# Substitutions in a nanobody against an MqsR family toxin

The target was an MqsR family toxin from a type II toxin-antitoxin system of Clostridiaceae. The site spanned a lysine-bearing helix, a strand leading into a tyrosine-rich loop, and the C-terminal tail.

Target sequence: MITGSWIEDPESVEAFLVEMKNRIQDSYENVKIIKRMRSEDKTFNFQVQYGLTHEIICKELLKLDISNYCYTDNDYDSKRGGVVWIFGQTLIYPGIYSYPEVYIKLKLNSKVICLSFHEKEYPLEYPYN

Starting nanobody: QVQLVESGGGLVQPGGSLRLSCAASGSPVSRYTMGWYRQAPGEQRESVASMSIVGVIDYADSVKGRFTISRDNAKNTVALQMNSLKPEDTAVYYCHALRRRRSGLPEYWGQGTQVTVSS

Structure prediction before any mutation:
């Protein structure tokens, strides 16, 4: 049984990062942080816990490079399919001293869709670190 | 690993300015999230400024607009320009480097430089 997730080649990861950053640099309004309708919104809770504004999240995404890449997966929650890109980030920000490791799930269309931005729940692997 | 040495601390009047410098050796500063921390007597060490590997900068609210972090890759240094200094800025200032590794998240510190803002 194939799990569905895979490791993209470095050139594809770099291309994703360039496209993502171009959209963010054009306007932070190009980043859409997805709200969860479940009883727990991990991203919202993480934002409240650490005081993370939209601007701070946009800046955190701008810090990503290939060493933050974890894996690519199919978007199983979308009727149209597509792919999601998983990154990990150590949150280094004044006032935060626990250095949480952040699980970041992104999808790219005309906007940057941030599907997840919360503390990891499982170990993250960094193939290009 | 990287070794860090701070300089530029001293005694200054309120409203004055100082420029701290952090000289790095053993590894390029461009490979690290570089930052400045400070610690006053009896207080916890706090981050005042950081610069990511790709150059994104964050400041503590208490210093925003007054302090500027910069990096010089050619000289392998990081600097902190401190303007409009207040007595509350009195502390030992430490240069900090951090780089995520497969084996962990090692931190590297300088020995610190004293900044005293006294009326």
């Amino acid at each position: 049984m194939i799990t569905g997730s895979w490791i993209e080649d470095p050139e594809s990861v770099e291309a994703f990062l360039v496209e993502m950053k171009n959209r963010i640099q054009d306007s932070y309004e190009n980043v859409k942080i997805i709200k969860r309708m479940r009883s727990e919104d991990k991203t919202f809770n993480f934002q409240v816990q650490y005081g993370l504004t939209h601007e701070i999240i946009c800046k955190e995404l701008l810090k990503l490079d290939i060493s933050n890449y974890c894996y690519t997966d199919n978007d199983y929650d979308s009727k149209r399919g597509g792919v999601v890109w998983i990154f990990g980030q150590t949150l280094i920000y004044p006032g935060i001293y626990s250095y949480p490791e952040v699980y970041i799930k992104l999808k790219l269309n005309s906007k940057v869709i941030c599907l997840s931005f919360h503390e990891k729940e499982y170990p993250l692997e960094y193939p290009y670190n | 690993q990287v070794q860090l040495v701070e300089s530029g601390g001293g005694l200054v009047q309120p409203g004055g300015s100082l420029r701290l410098s952090c000289a790095a050796s053993g590894s390029p500063v461009s490979r690290y999230t570089m930052g400045w921390y400070r610690q006053a007597p009896g207080e916890q060490r706090e981050s005042v400024a950081s610069m990511s590997i790709v150059g994104v900068i964050d400041y503590a609210d208490s210093v925003k607009g007054r302090f500027t972090i910069s990096r010089d890759n050619a000289k392998n240094t990081v600097a902190l320009q401190m303007n409009s200094l207040k007595p509350e800025d009195t502390a030992v200032y430490y240069c900090h480097a951090l780089r995520r590794r497969r084996s962990g998240l090692p931190e590297y510190w300088g020995q610190g430089t004293q900044v005293t803002v006294s009326s």

All structures were predicted, and every effect on binding was computed from them rather than measured. Residues are numbered sequentially along each chain, not by an antibody scheme.

Initially, the binder's CDR2 lay against target Lys59, Leu62 and Lys63. Its framework residues Tyr37 and Ser47 met the target loop at Pro94, Tyr97 and Tyr99. CDR1 touched target Ile92, and CDR3 reached Thr90, Ile92, Tyr99 and Tyr126. Each trial altered the best binder so far, the incumbent, and was compared with it.

## Trial 1: arginine 102 to proline

Proline at this CDR3 position ranked far lower. The arginine had only grazed target Tyr126, Pro127 and Asn129, yet the variant could not be placed reliably. Proline may have restricted the loop's shape.

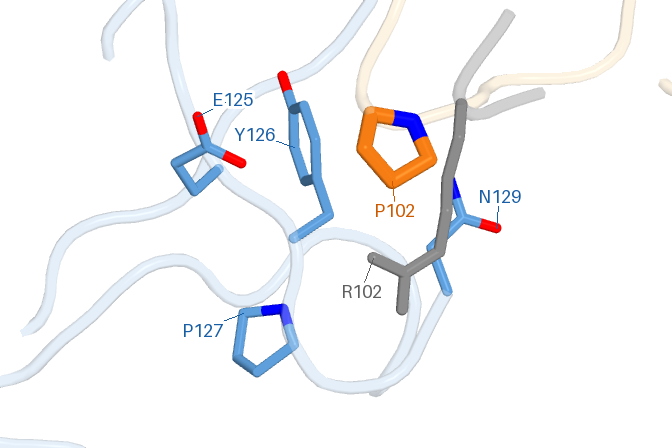
Arginine 102 to proline, with the old side chain gray, the new one orange, and target Glu125, Tyr126, Pro127 and Asn129 blue. Dashes in these pictures mark polar contacts in a single prediction; a bond that most other predictions lack is treated as absent in the text.

## Trial 2: arginine 102 to tyrosine

With tyrosine in the same place, computed binding went down sharply. No dependable complex emerged. The arginine's faint contacts did not explain the loss, though a bulky ring may have fitted poorly beside the target's tail.

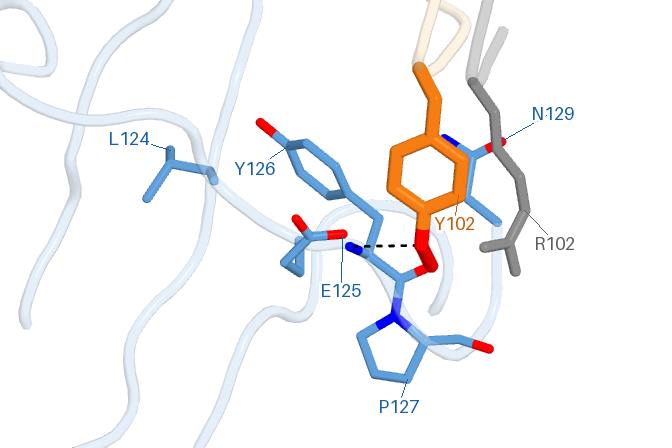
Arginine 102 to tyrosine, near target Tyr126, Pro127 and Asn129.

## Trial 3: aspartate 58 to lysine

Reversing this CDR2 charge had a strongly negative predicted effect. The aspartate had formed salt bridges with target Lys59 and Lys63 and rested against Tyr93 and Pro94, with the like-charged Glu60 nearby. The variant had no credible binding mode, probably because attraction to the lysines became repulsion.

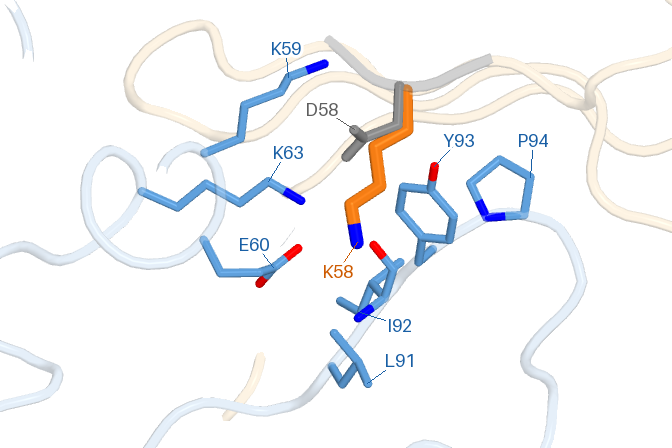
Aspartate 58 to lysine, overlaid on the incumbent's pose beside target Lys59, Glu60 and Lys63.

## Trial 4: isoleucine 53 to threonine

Threonine at this CDR2 position ranked higher and was carried forward. Both side chains only brushed target Asp65, so contacts did not explain the gain. A polar residue may have suited the acidic neighbor better than a hydrophobic one.

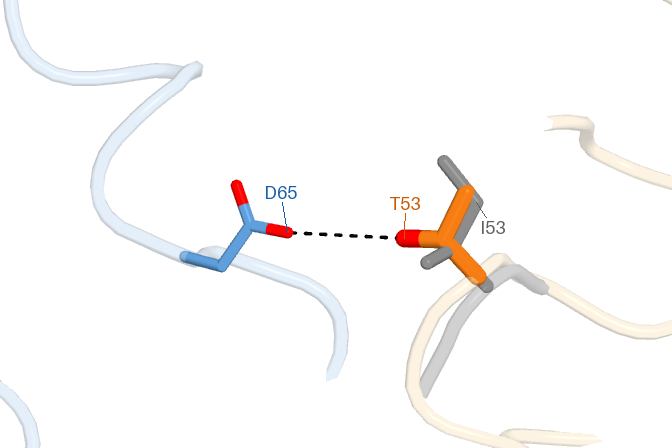
Isoleucine 53 to threonine, beside target Asp65.

## Trial 5: aspartate 58 to glutamine and histidine 96 to methionine

The modelled interface deteriorated greatly with this pair. Binder Gln58 hydrogen-bonded to target Glu60 and Lys63 and stayed against Tyr93 and Pro94, but the salt bridges were gone. In CDR3, Met96 scarcely reached target Tyr99, like the histidine before it. Hydrogen bonds from binder Ile57 to target Lys59 and from binder Glu107 to target Tyr99 also disappeared. The missing charge was a plausible cause, though this trial did not isolate it.

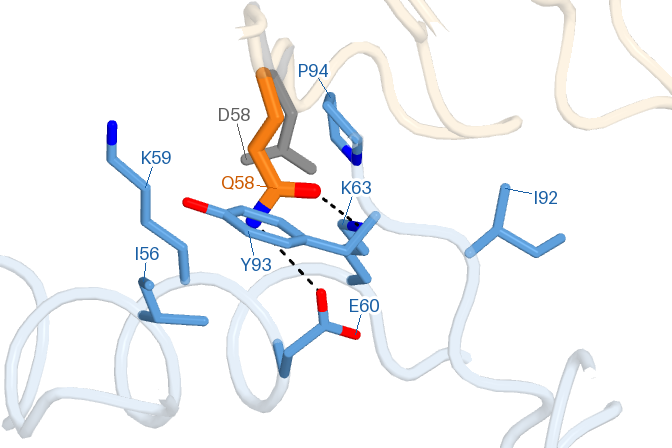
Aspartate 58 to glutamine, among target Lys59, Glu60, Lys63, Tyr93 and Pro94.

## Trial 6: threonine 53 to lysine and glutamate 107 to leucine

Predicted affinity was far lower after these substitutions, and the binder's placement became uncertain. Glu107 in CDR3 had lain against target Tyr99 and made a hydrogen bond to it, which a leucine side chain cannot supply. That loss may have mattered, but it could not be separated from the effect of the new lysine.

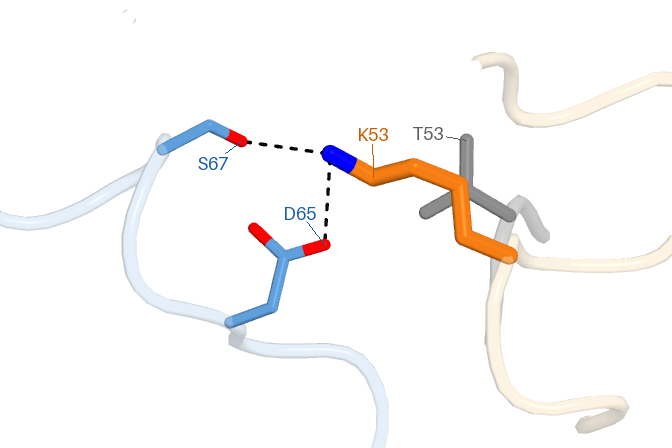
Threonine 53 to lysine, near target Asp65 and Ser67.

## Trial 7: proline 106 to aspartate

Computed binding went up with this CDR3 substitution, which joined Thr53 in the incumbent. Neither proline nor aspartate touched the target consistently. Elsewhere, binder His96 gained a hydrogen bond to target Tyr99, while binder Leu105 lost contact with target Thr90. The benefit was probably indirect, perhaps from a loop freed to settle differently.

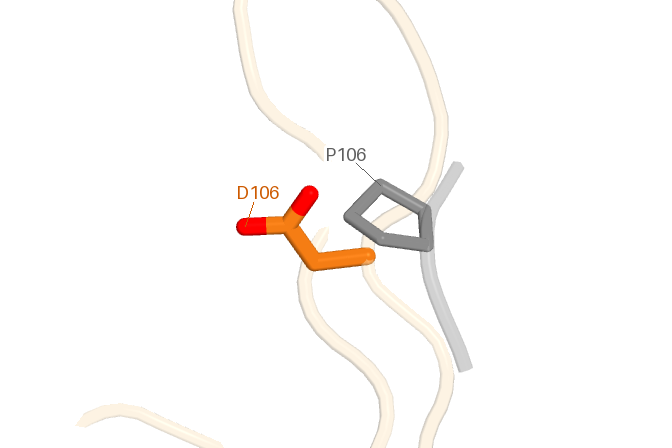
Proline 106 to aspartate, with no target residue near enough to draw.

## Trial 8: valine 56 to isoleucine and arginine 102 to glycine

This pair ranked about level with the incumbent and was not kept. In CDR2, isoleucine covered target Lys59, Leu62 and Lys63 just as valine had. Binder Arg102 by now hydrogen-bonded to the backbone of target Tyr126, Pro127 and Asn129, whereas glycine offered only a bond from its own backbone to Asn129. Binder Leu105 regained contact with target Thr90, so gains and losses may have cancelled.

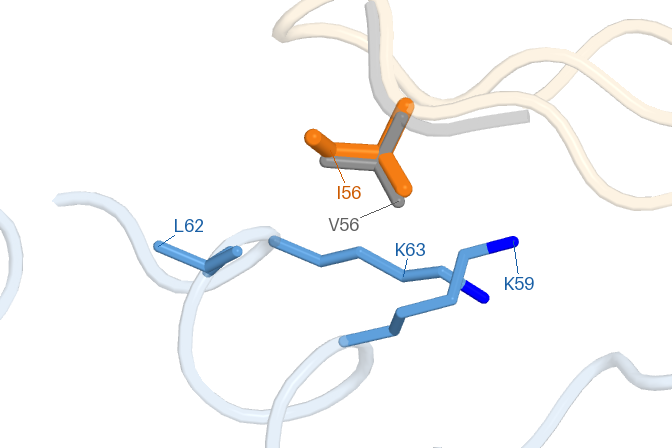
Valine 56 to isoleucine, against target Lys59, Leu62 and Lys63.

## Trial 9: threonine 53 to arginine and leucine 98 to isoleucine

The modelled interface improved, and both substitutions entered the incumbent. Where threonine had hardly reached target Asp65, binder Arg53 formed a salt bridge with it and hydrogen bonds to target Ser67 and Asn68. In CDR3, Ile98 preserved leucine's packing against target Ile92 and Tyr99. Arginine's reach and charge offered a plausible explanation, but neither substitution was tested alone.

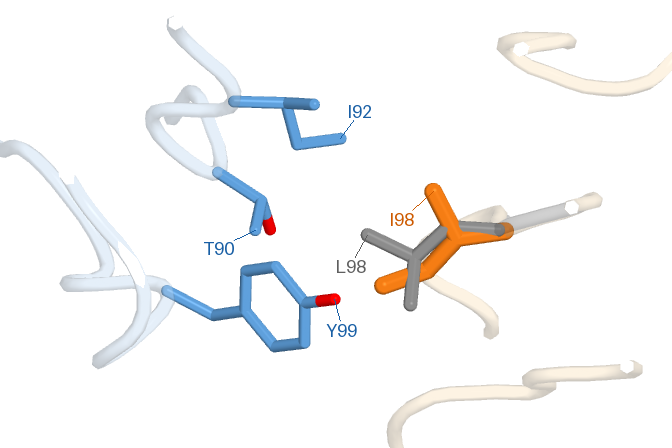
Leucine 98 to isoleucine, beside target Thr90, Ile92 and Tyr99.

## Trial 10: aspartate 58 to threonine and isoleucine 98 to proline

Together these ranked far lower and gave no trustworthy complex. Threonine removed the charge facing target Lys59 and Lys63, while proline may have distorted CDR3 where it met target Ile92 and Tyr99. Either or both could have been responsible.

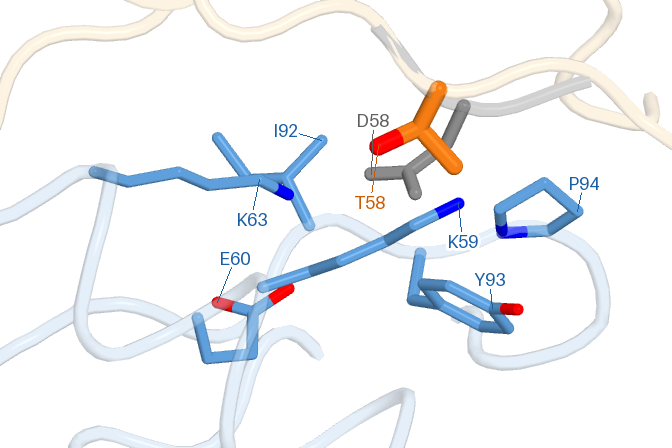
Aspartate 58 to threonine, near target Lys59, Glu60 and Lys63.

## Trial 11: serine 50 to arginine

The predicted effect of enlarging this CDR2 residue was strongly negative. Serine had skimmed target Ile92, whereas arginine pressed against both Ile92 and Pro94. Binder Glu107 also lost its packing with target Tyr99. The added contact probably came at the cost of crowding a charge against nonpolar side chains.

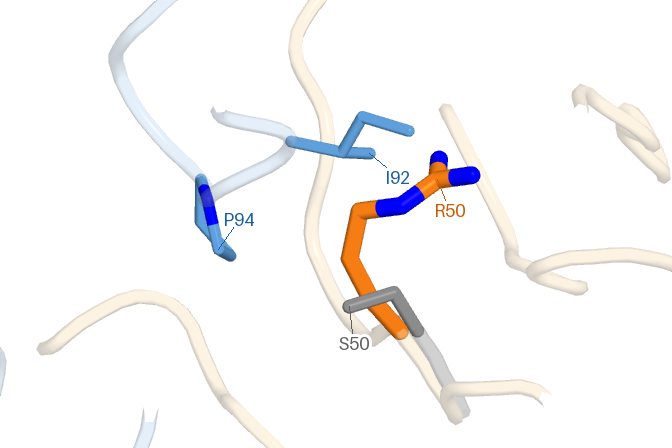
Serine 50 to arginine, beside target Ile92 and Pro94.

## Trial 12: aspartate 58 to lysine

Repeated on the newer incumbent, this charge reversal left predicted affinity far lower. The complex again could not be modelled with confidence. The intervening gains apparently could not compensate for a positive charge facing target Lys59 and Lys63.

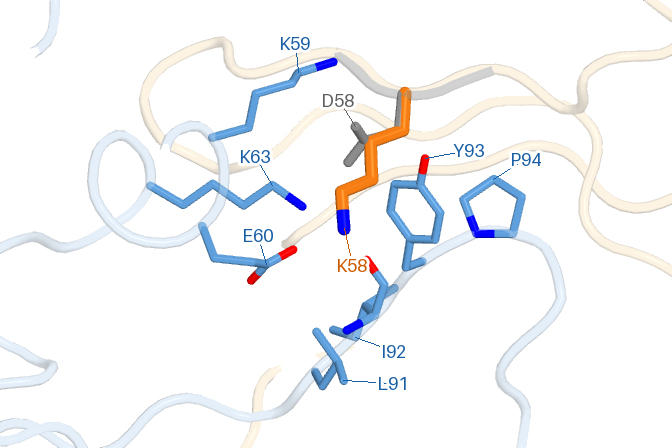
Aspartate 58 to lysine, superimposed on the incumbent's pose near target Lys59, Lys63, Tyr93 and Pro94.

## Trial 13: valine 54 to glutamine and arginine 100 to threonine

Computed binding went down with this pair. In CDR2, Gln54 kept valine's contact with target Lys63 and added hydrogen bonds to that residue's backbone and to Asp65. In CDR3, Thr100 retained the hydrogen bond to target Thr90 but gave up arginine's salt bridge with Glu101 and its contacts with Tyr126 and Asn129.

Binder Tyr37 and Arg53 also lost hydrogen bonds to target Tyr99 and Asn68, respectively, and binder Arg102 no longer rested on target Pro127. These losses seemed to outweigh the new bonds.

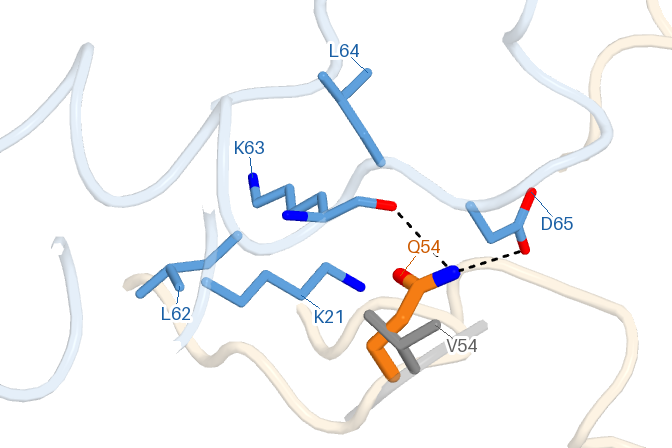
Valine 54 to glutamine, near target Lys21, Lys63 and Asp65.

## Trial 14: arginine 102 to lysine

Predicted affinity was essentially unchanged with lysine, so arginine stayed. Lysine gave up the hydrogen bonds to the target's tail and made only glancing contact with Tyr126 and Asn129, suggesting that those bonds contributed little.

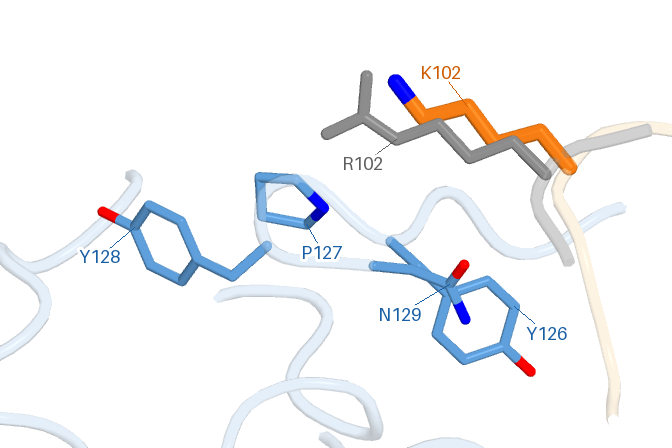
Arginine 102 to lysine, alongside target Tyr126, Pro127, Tyr128 and Asn129.

## Trial 15: isoleucine 98 to arginine

Arginine here ranked far below the incumbent, with no convincing placement on the target. Isoleucine had nestled against target Ile92 and Tyr99, a largely hydrophobic patch that probably could not accommodate a long, charged side chain.

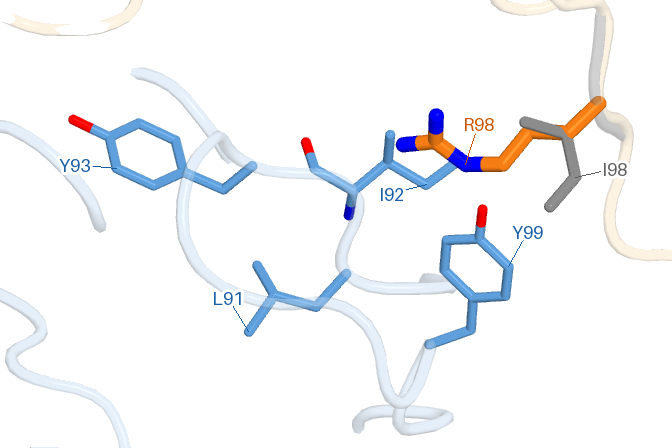
Isoleucine 98 to arginine, overlaid on the incumbent's pose beside target Ile92 and Tyr99.

## Trial 16: arginine 100 to valine

With valine, the modelled interface deteriorated severely. It touched target Thr90 but lost arginine's hydrogen bond there, along with the salt bridge to Glu101 and the contacts with Tyr126 and Asn129. Binder Arg102 also lost its packing against target Pro127. A short, nonpolar side chain appeared unable to link the target's strand and tail.

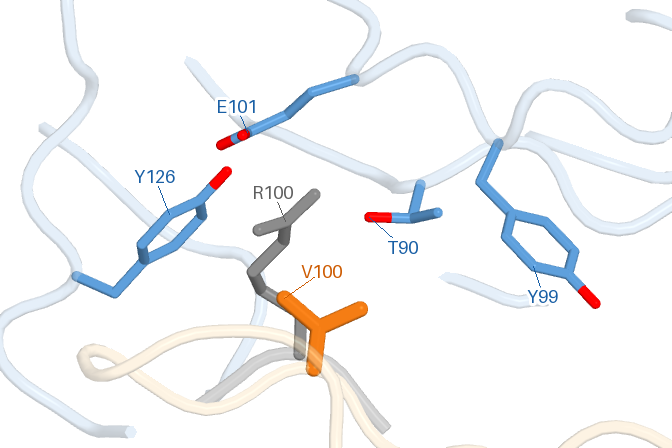
Arginine 100 to valine, among target Thr90, Tyr99, Glu101 and Tyr126.

## Trial 17: aspartate 58 to threonine

On its own, this substitution sent computed binding steeply down. Threonine still lay against target Tyr93 and Pro94 but formed no salt bridges. Binder Val54 gained contact with target Asp65, while binder Ser47 and Val56 lost packing against target Tyr97 and Lys59, respectively. Like the other variants at this position, it suggested that the negative charge anchored CDR2.

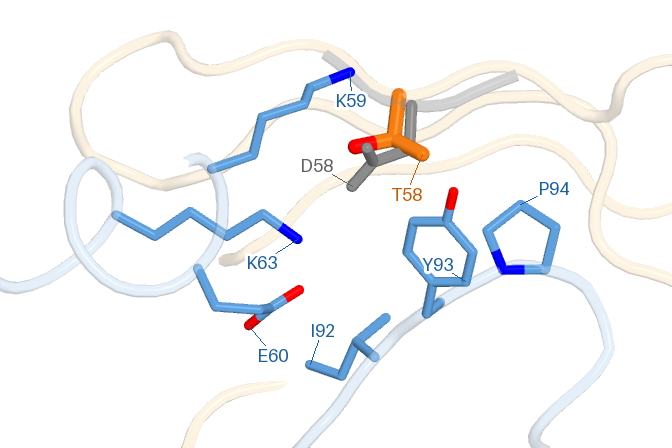
Aspartate 58 to threonine, among target Lys59, Lys63, Tyr93 and Pro94.

## Trial 18: tyrosine 59 to lysine

The predicted effect of this CDR2 substitution was neutral, and the incumbent stood. Both side chains made only marginal contact with target Pro94, consistent with a peripheral position.

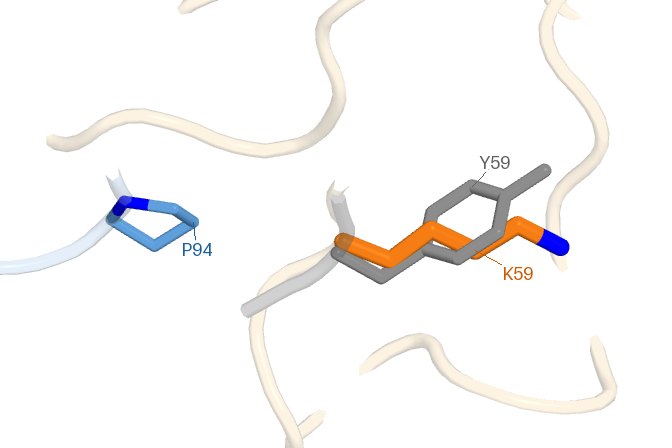
Tyrosine 59 to lysine in the binder, near target Pro94.

## The resulting design

The best design came from trial 9 and ranked far higher than the start, with a confidently predicted interface. It carried isoleucine 53 to arginine, leucine 98 to isoleucine and proline 106 to aspartate.

Final nanobody: QVQLVESGGGLVQPGGSLRLSCAASGSPVSRYTMGWYRQAPGEQRESVASMSRVGVIDYADSVKGRFTISRDNAKNTVALQMNSLKPEDTAVYYCHAIRRRRSGLDEYWGQGTQVTVSS

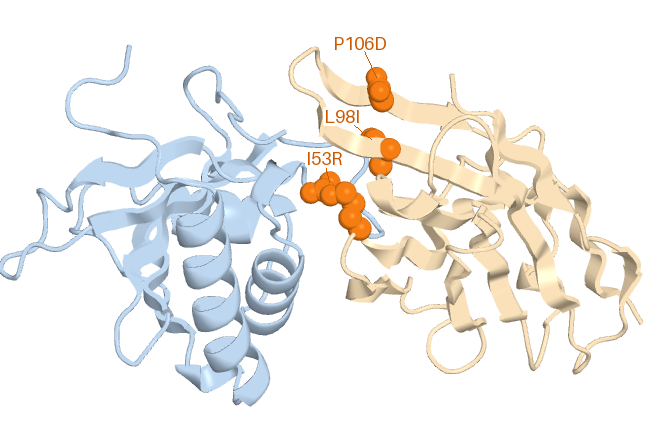
The final complex, with the target pale blue, the binder pale orange and the substituted side chains as orange spheres.

## What this target wants from a binder

The predictions favored matched charges around a hydrophobic center. The strongest case was for binder Asp58 facing target Lys59 and Lys63, followed by binder Arg100 reaching target Thr90, Glu101 and the tail. Binder Arg53 complemented target Asp65, although its gain came jointly with Ile98.

At the center, the models favored leucine or isoleucine at binder position 98, against target Ile92 and Tyr99. Binder Tyr37, His96 and Glu107 surrounded that tyrosine with hydrogen bonds, while binder Val56 supplied aliphatic packing on the helix. Aspartate was preferred to proline at binder position 106 despite making no steady contact.

The predictions argued against neutralizing or reversing the binder's charge at 58, shortening Arg100 to an uncharged residue, or placing arginine at 50 or 98. Binder position 102 tolerated lysine, and glycine in a paired substitution, but proline and tyrosine were strongly disfavored in the starting design.